# Designing a minibinder for a Paenibacillus MarR regulator

The target is a DNA-binding MarR family transcriptional regulator from Paenibacillus.

Target sequence: MDEEHYERTIQILHSFREIQQIYYQLLSKAAHQHGITPQQFMVLRSLALNPEMKLAELSDELHLGNSTTSGIVDRMVEAELVTRERSQADRRSVTLRLAEKGEQIWKRLTERKMEWITPFMQMSAEDQLALLRIHKQFAHILQQYRKED

Starting binder sequence: SKIEVVVVKLVNKGVLKFFKRVRESENVRNMGKMIEDAVDEFSEEYAKELKEKGYSDEEVEEIIKKFREQLKDTLKNL

Here is the predicted structure of the unmutated complex.
């Protein structure tokens, strides 16, 4: 096996992880500046994309237990980030949605993401397509092993 | 390919246009709906532009199908 080819392959995989870690650190720092924990961030995202979720639906999306999710939601209601509302379609069920404060934090986080990605929009379409092609090749190779169990 | 280059350029344009819409909005209480509405609106606008530029109906259909999928995925995952 060509040692340099092997080393470059490993460097590419580390580069994917490094970029993901930098982006996550930017998101975590921005959320933290608004007093938002990582789990609270995940709740804000879910409710911003799908308002009026039931607790069980949110728990499933986050891959958390109902009691764990309930505790996170309770703290977010206390912080005025989320509200509980009685469903009009089913008066016995309660749905969750962003409160005004939670909505404004999410809007500002979205604006911060725009600031971070706008410079990448100046990349050529050819470079963007090359990156997409390469990432798809790696994903395809790895997906085969995930299916072998 | 020629179609893939067009799709990437349209997705980039759509992302920037969507973020301008977010910045100008008073609230983002239902960003999921904002995304769906933008995908629909931009698809109609860009389909007309592609036809005016001389793309065949088959090319426009393929480009818009890929555009819709990629824009929606991008906006939901940013």
């Amino acid at each position: 096996m060509d040692e340099e080819h092997y080393e470059r392959t490993i460097q590419i995989l580390h580069s994917f992880r490094e970029i993901q870690q930098i982006y996550y650190q930017l998101l975590s720092k921005a959320a933290h500046q608004h007093g938002i924990t990582p789990q609270q961030f995940m709740v804000l995202r879910s409710l911003a994309l799908n308002p009026e979720m039931k607790l069980a639906e949110l728990s499933d999306e986050l891959h958390l237990g109902n009691s764990t999710t309930s505790g996170i939601v309770d703290r977010m209601v206390e912080a005025e980030l989320v509200t509980r509302e009685r469903s009009q379609a089913d008066r016995r069920s309660v749905t969750l949605r962003l409160a005004e404060k939670g909505e404004q934090i999410w809007k500002r986080l979205t604006e911060r993401k725009m600031e971070w990605i706008t410079p990448f929009m100046q990349m050529s379409a050819e470079d963007q397509l090359a990156l997409l092609r390469i990432h798809k090749q790696f994903a395809h190779i790895l997906q085969q092993y995930r299916k072998e169990d | 390919s020629k179609i893939e280059v067009v799709v990437v350029k349209l997705v980039n344009k759509g992302v920037l246009k969507f973020f301008k819409r977010v910045r100008e909005s008073e609230n983002v209480r239902n960003m999921g709906k904002m995304i769906e509405d933008a995908v629909d609106e931009f698809s109609e606008e860009y389909a007309k532009e592609l036809k005016e530029k001389g793309y065949s109906d088959e090319e426009v259909e393929e480009i818009i199908k890929k555009f819709r999928e990629q824009l929606k995925d991008t906006l939901k995952n940013l």

All structures here are computer models, and their binding effects are predicted rather than measured.

## Step 1: R23L and L78S

Do R23L and L78S together improve on the starting binder?

Prediction: No, they are a large step backward.

On the binder's first helix, L23 packs against target T110 and E111, where arginine made little contact. At the C-terminus, S78 keeps a backbone hydrogen bond to target K113 but loses leucine's contact with I117. Binder F19 also leaves I117, and R29 loses its salt bridge to target E103. Poorer hydrophobic cover may contribute, though neither substitution is tested alone. The starting design remains the parent sequence.

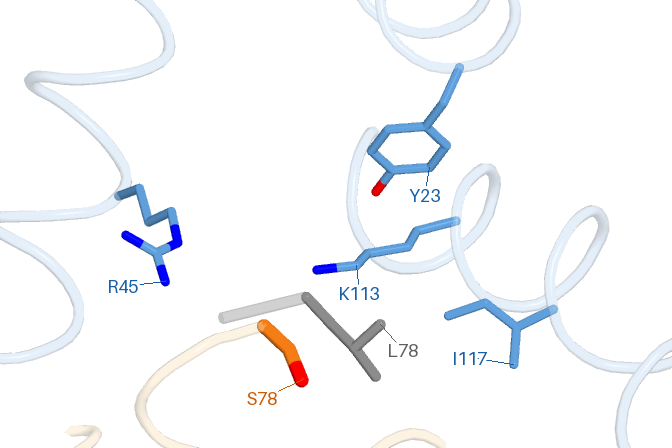
L78S is shown with target Y23, R45, K113 and I117, with the old side chain gray, the new one orange and target residues blue. Each close-up shows one of several predicted models, with close polar atoms joined by dashes; the text follows the consensus of the predictions, so the two can differ.

## Step 2: M31F

Is M31F bad news for binding?

Prediction: No, it is good news, as modelled binding rises.

Position 31, on the binder's second helix, forms a backbone-to-backbone hydrogen bond with target A48 and rests on W106 and T110. Phenylalanine keeps all of this and adds packing against A48 and L49. Its broad, rigid ring probably fills this largely hydrophobic site better than flexible methionine. M31F joins the parent sequence.

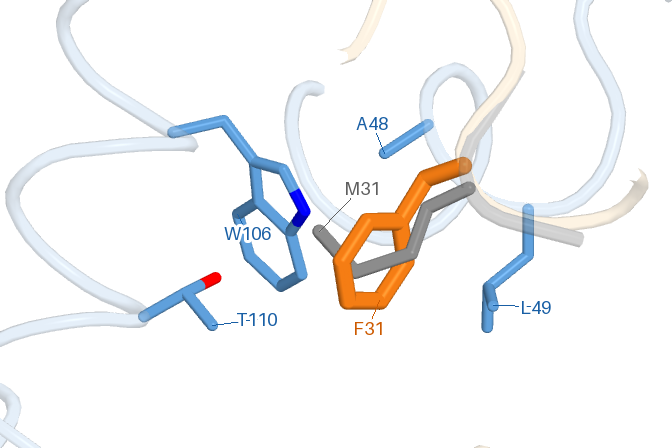
M31F is shown with target A48, L49, W106 and T110.

## Step 3: F19Y and V28E

Is a variant with F19Y and V28E worth synthesizing for tighter binding?

Prediction: No, it probably binds worse.

In the first helix, Y19 keeps target M114 but trades I117 for T110. In the following loop, binder V28 lies against target E103 and K107, whereas E28 only grazes E103. Replacing a compact nonpolar group with a negative charge near another glutamate is a plausible cause, although tyrosine may contribute. Neither substitution is kept.

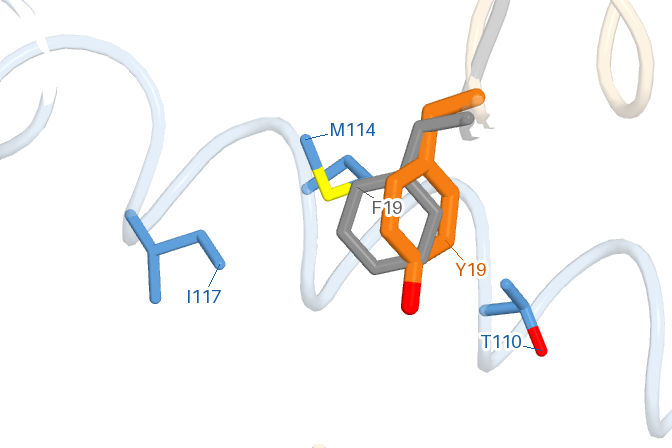
F19Y is shown with target T110, M114 and I117.

## Step 4: G32A

Could G32A weaken the interaction?

Prediction: That is unlikely, as binding should stay similar.

Alanine preserves the second helix's backbone hydrogen bond from position 32 to target A48. It also touches target L49, as binder K76 now does. There seems to be room for a methyl group here but little reward for it, so the parent sequence keeps glycine.

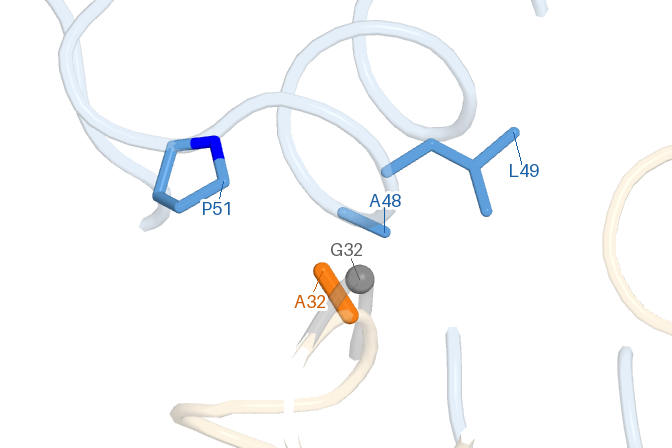
G32A is shown with target A48, L49 and P51.

## Step 5: F19Y and L78I

Do F19Y and L78I improve on the parent sequence?

Prediction: No, they are on par with it.

Binder Y19 again keeps target M114 and leaves I117, this time touching E111. Terminal I78 preserves both the backbone bond to target K113 and the packing on I117, as suits a similar hydrophobic residue. Tyrosine's tolerance here points toward V28E as the problem in step 3, without proving it. The parent sequence stays.

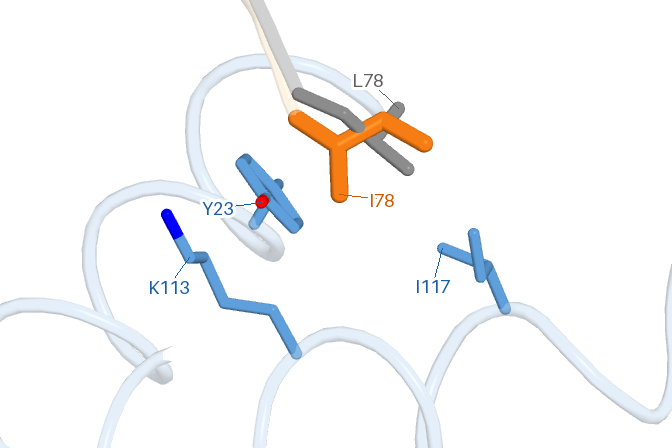
L78I is shown with target Y23, K113 and I117.

## Step 6: V8I and R23H

Do V8I and R23H spell trouble for binding?

Prediction: No, the expected effect is neutral.

Early in the first helix, the larger I8 extends valine's contact with target L129 to A125 and Q128. Binder H23 keeps the backbone bond to target K107 and hydrogen-bonds to E111, which arginine packed against. These added contacts bring no clear gain, and neither substitution is kept.

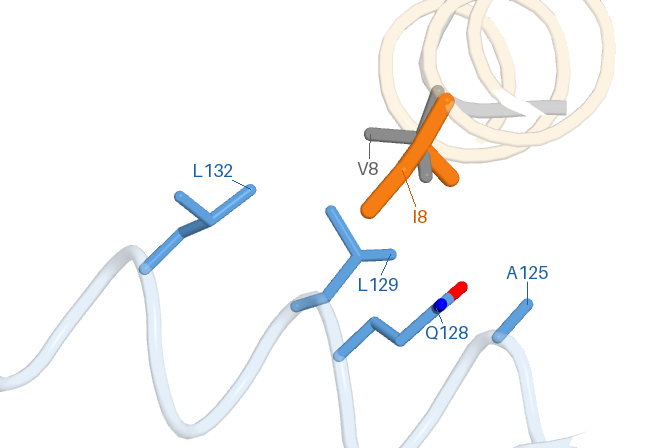
V8I is shown with target A125, Q128, L129 and L132.

## Step 7: V22D and N27Y

Would V22D with N27Y be worth making for tighter binding?

Prediction: No, it probably binds far worse.

In the parent sequence, first-helix V22 makes a backbone hydrogen bond to target K107, while loop residue N27 brushes E103 and Q104. The variant cannot be placed reliably on the target, so its contacts offer no explanation. Aspartate could be costly near target E111, or tyrosine could disturb the loop. Both are dropped.

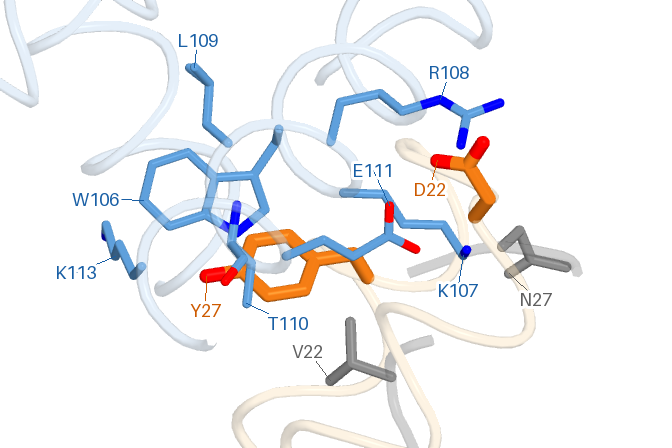
V22D and N27Y are overlaid on the earlier design's pose, near target W106, K107, T110, E111 and K113.

## Step 8: V22N and I35G

Could V22N and I35G weaken the interaction?

Prediction: Yes, they likely weaken it greatly.

Binder N22 retains the backbone bond to target K107 and adds packing there. In the second helix, G35 gives up only a faint contact with target L49, while binder E26 loses a backbone bond to Q104. These changes hardly explain so large a drop. Glycine may destabilize its helix, or position 22 may need a nonpolar side chain, which would also fit step 7. The parent sequence is unchanged.

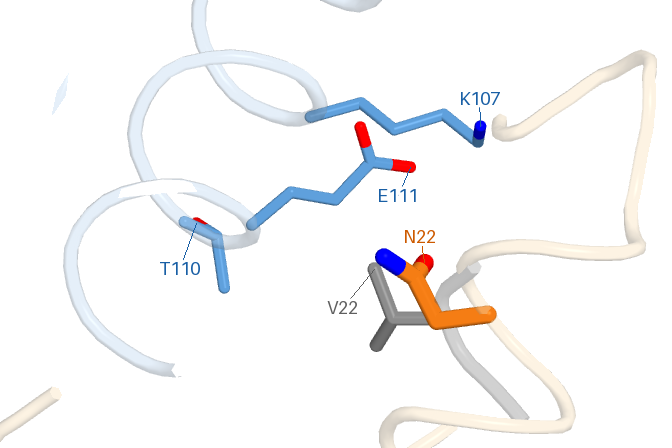
V22N is shown with target K107, T110 and E111.

## Step 9: S25A

Is S25A an improvement over the parent sequence?

Prediction: No, the two are about level.

Binder S25, in the loop after the first helix, has a backbone hydrogen bond to target K107. Alanine is left with only a glancing contact, which suggests that neither this bond nor the serine hydroxyl matters much. S25 stays.

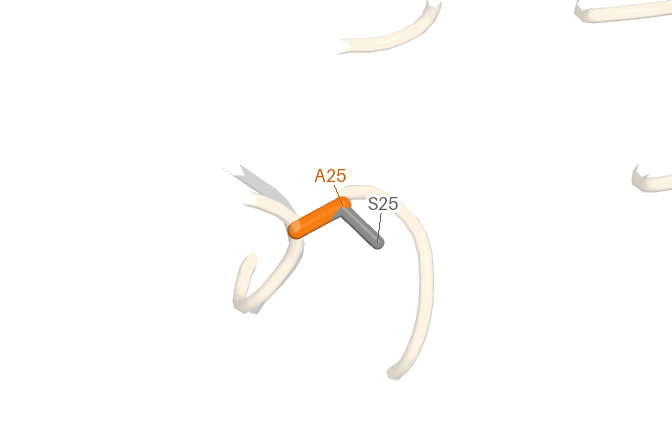
S25A is shown, with no target residue close enough to draw.

## Step 10: R23K

Is R23K bad news for binding?

Prediction: No, modelled binding is about the same.

Lysine retains the positive charge and the backbone bond to target K107 but loses arginine's packing on E111. As with histidine in step 6, this first-helix position seems to accept another polar side chain. The parent sequence keeps R23.

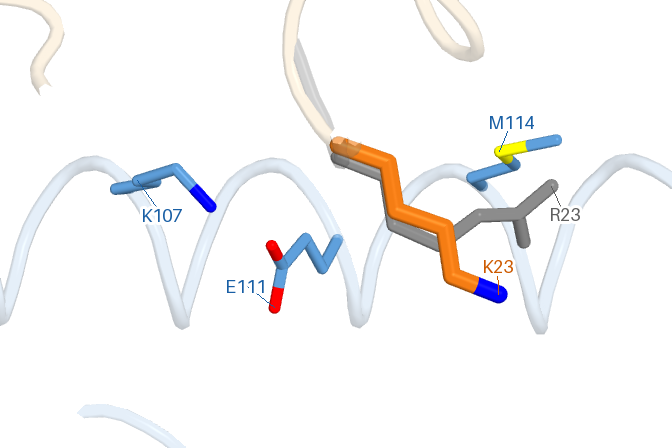
R23K is shown with target K107, E111 and M114.

## Step 11: V15F and F19K

Is a variant with V15F and F19K worth synthesizing for tighter binding?

Prediction: Yes, it likely binds better.

These positions sit one turn apart on the first helix. Binder V15 reaches only target M121, but F15 spans M114, I117 and M121. K19 gives up phenylalanine's contact with I117, keeps M114, packs on E115 and hydrogen-bonds to T118.

The pair appears to divide the work, with the ring covering the hydrophobic patch and lysine's long chain reaching its polar border. Binder N12 and R23 lose hydrogen bonds, yet the net prediction improves. Neither substitution can be credited alone, and both enter the parent sequence.

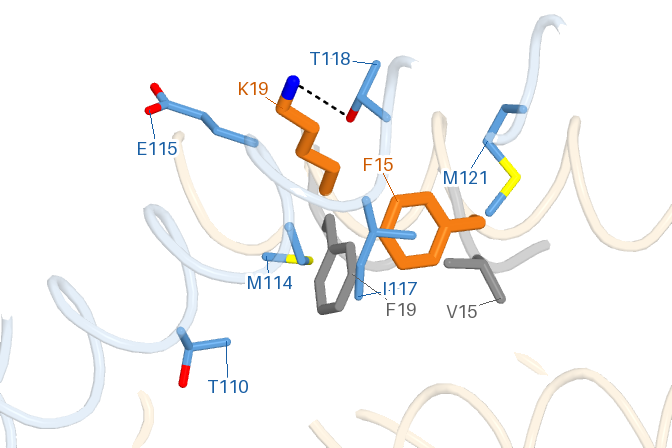
V15F and F19K are shown with target T110, M114, E115, I117, T118 and M121.

## Step 12: R29I and L78H

Could R29I and L78H loosen the interaction?

Prediction: Yes, they likely weaken it.

In the loop, I29 removes a positive charge near target R97 and still packs on E103, but loses the backbone bond to it. Terminal H78 keeps its backbone bond to target K113 while its packing moves from M114 to K113. As in step 1, a polar residue at 78 accompanies a decline, suggesting a hydrophobic preference, though R29I could also be responsible. Neither is kept.

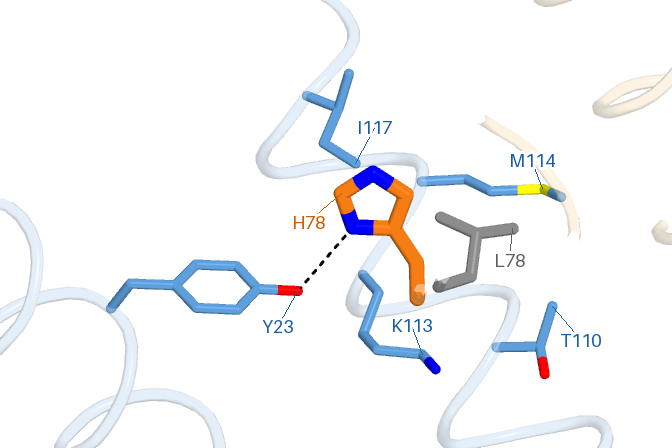
L78H is shown with target Y23, T110, K113, M114 and I117.

## Step 13: R23K

Does R23K improve on the parent sequence that now carries F15 and K19?

Prediction: No, it is on par.

In this background, binder R23 forms a salt bridge with target E115. Lysine loses it and only skims K107 and E111. The bridge apparently contributes little, as is common for charge pairs exposed to water. R23 stays.

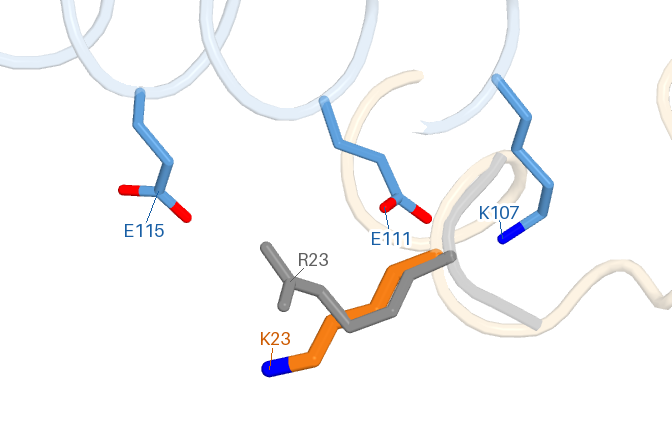
R23K is shown with target K107, E111 and E115.

## Step 14: R23Q and R29K

Are R23Q and R29K bad news for binding?

Prediction: No, their expected effect is neutral.

Binder Q23 also forfeits the salt bridge to target E115, suggesting that this position needs no charge. K29 still packs on target E103, although binder positions 28 and 29 lose their backbone bonds to it and N27 loses its packing. The loop seems able to shed some contacts at little cost. The parent sequence stands.

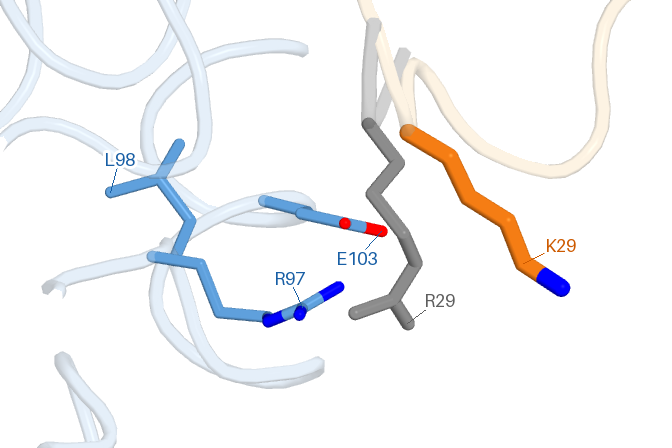
R29K is shown with target R97, L98 and E103.

## Step 15: E24K

Is E24K worth making for tighter binding?

Prediction: Probably not, as binding looks unchanged.

Neither side chain makes a lasting target contact from this spot at the end of the first helix, which probably explains why reversing the charge matters little. Binder L16 gains packing on target T118 without evident benefit. E24 stays.

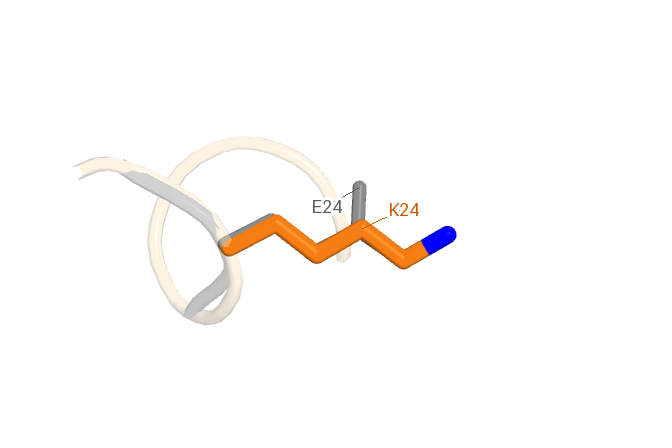
E24K is shown, with no target residue near enough to draw.

## Step 16: R29Q and K76H

Could R29Q and K76H weaken the interaction?

Prediction: That is unlikely, as it should remain similar.

Binder Q29 removes the like charge near target R97, keeps packing on E103 and swaps the backbone bond there for a bond to L98's backbone. In the third helix, H76 preserves a backbone bond to target R45, which needs no particular side chain. Relieving the apparent repulsion brings no net gain in this pair, and neither substitution is kept.

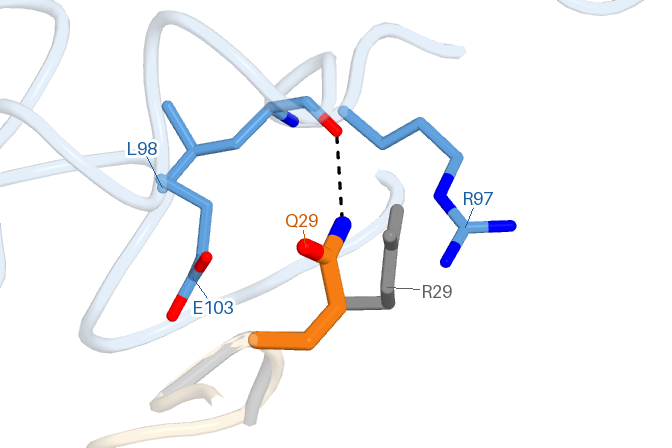
R29Q is shown with target R97, L98 and E103.

## Step 17: V22F and V60T

Do V22F and V60T improve on the parent sequence?

Prediction: Yes, they are an improvement.

Binder V22 touches target M114 and makes a backbone bond to K107. F22 instead packs across K107, T110, E111 and M114, and the K107 backbone bond now comes from binder R23. Binder F18 also gains contact with M114, while F31 loses T110.

Position 60, on the third helix, has no persistent target contact as valine or threonine. The ring's wider coverage is therefore the likelier cause, though it is not tested alone. Both substitutions are kept.

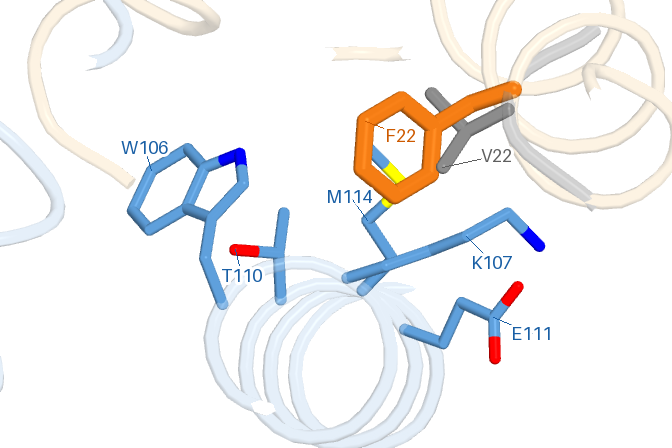
V22F is shown with target W106, K107, T110, E111 and M114.

## The resulting design

The best design carries V15F, F19K, V22F, M31F and V60T. It is predicted to bind far better than the starting binder, with a confidently modelled interface.

Final sequence: SKIEVVVVKLVNKGFLKFKKRFRESENVRNFGKMIEDAVDEFSEEYAKELKEKGYSDEETEEIIKKFREQLKDTLKNL

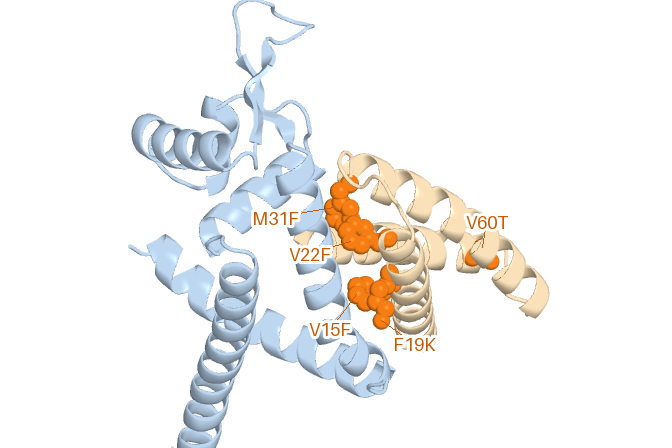
The final complex is shown with the target pale blue, the binder pale orange and side chains that differ from the start as orange spheres.

## What this target wants from a binder

The predictions favor aromatic side chains at three binder positions: F15 over target M114, I117 and M121; F22 across K107, T110, E111 and M114; and F31 against A48, L49 and W106. Only F31's benefit is isolated. Alongside F15, they favor a long polar residue at 19, where lysine ends up with a salt bridge to target E115 and a hydrogen bond to T118.

Around this core, the models support nonpolar residues at binder 8, against target A125, Q128 and L129, and at 28, against E103, W106 and K107. Leucine or isoleucine suits position 78, whose backbone bonds to target K113. Binder positions 23 and 29 accept several polar side chains, and the substitutions tried at 24, 25 and 32 change little.

The predictions argue against small polar or acidic residues at binder 22, glutamate at 28, glycine at 35 and polar residues at 78. Each warning comes from paired substitutions, so the partners R23L, N27Y and R29I also remain suspect. Overall, broader cover of the target's hydrophobic patches accompanies the predicted gains, while individual polar contacts at the edges often come and go with little effect.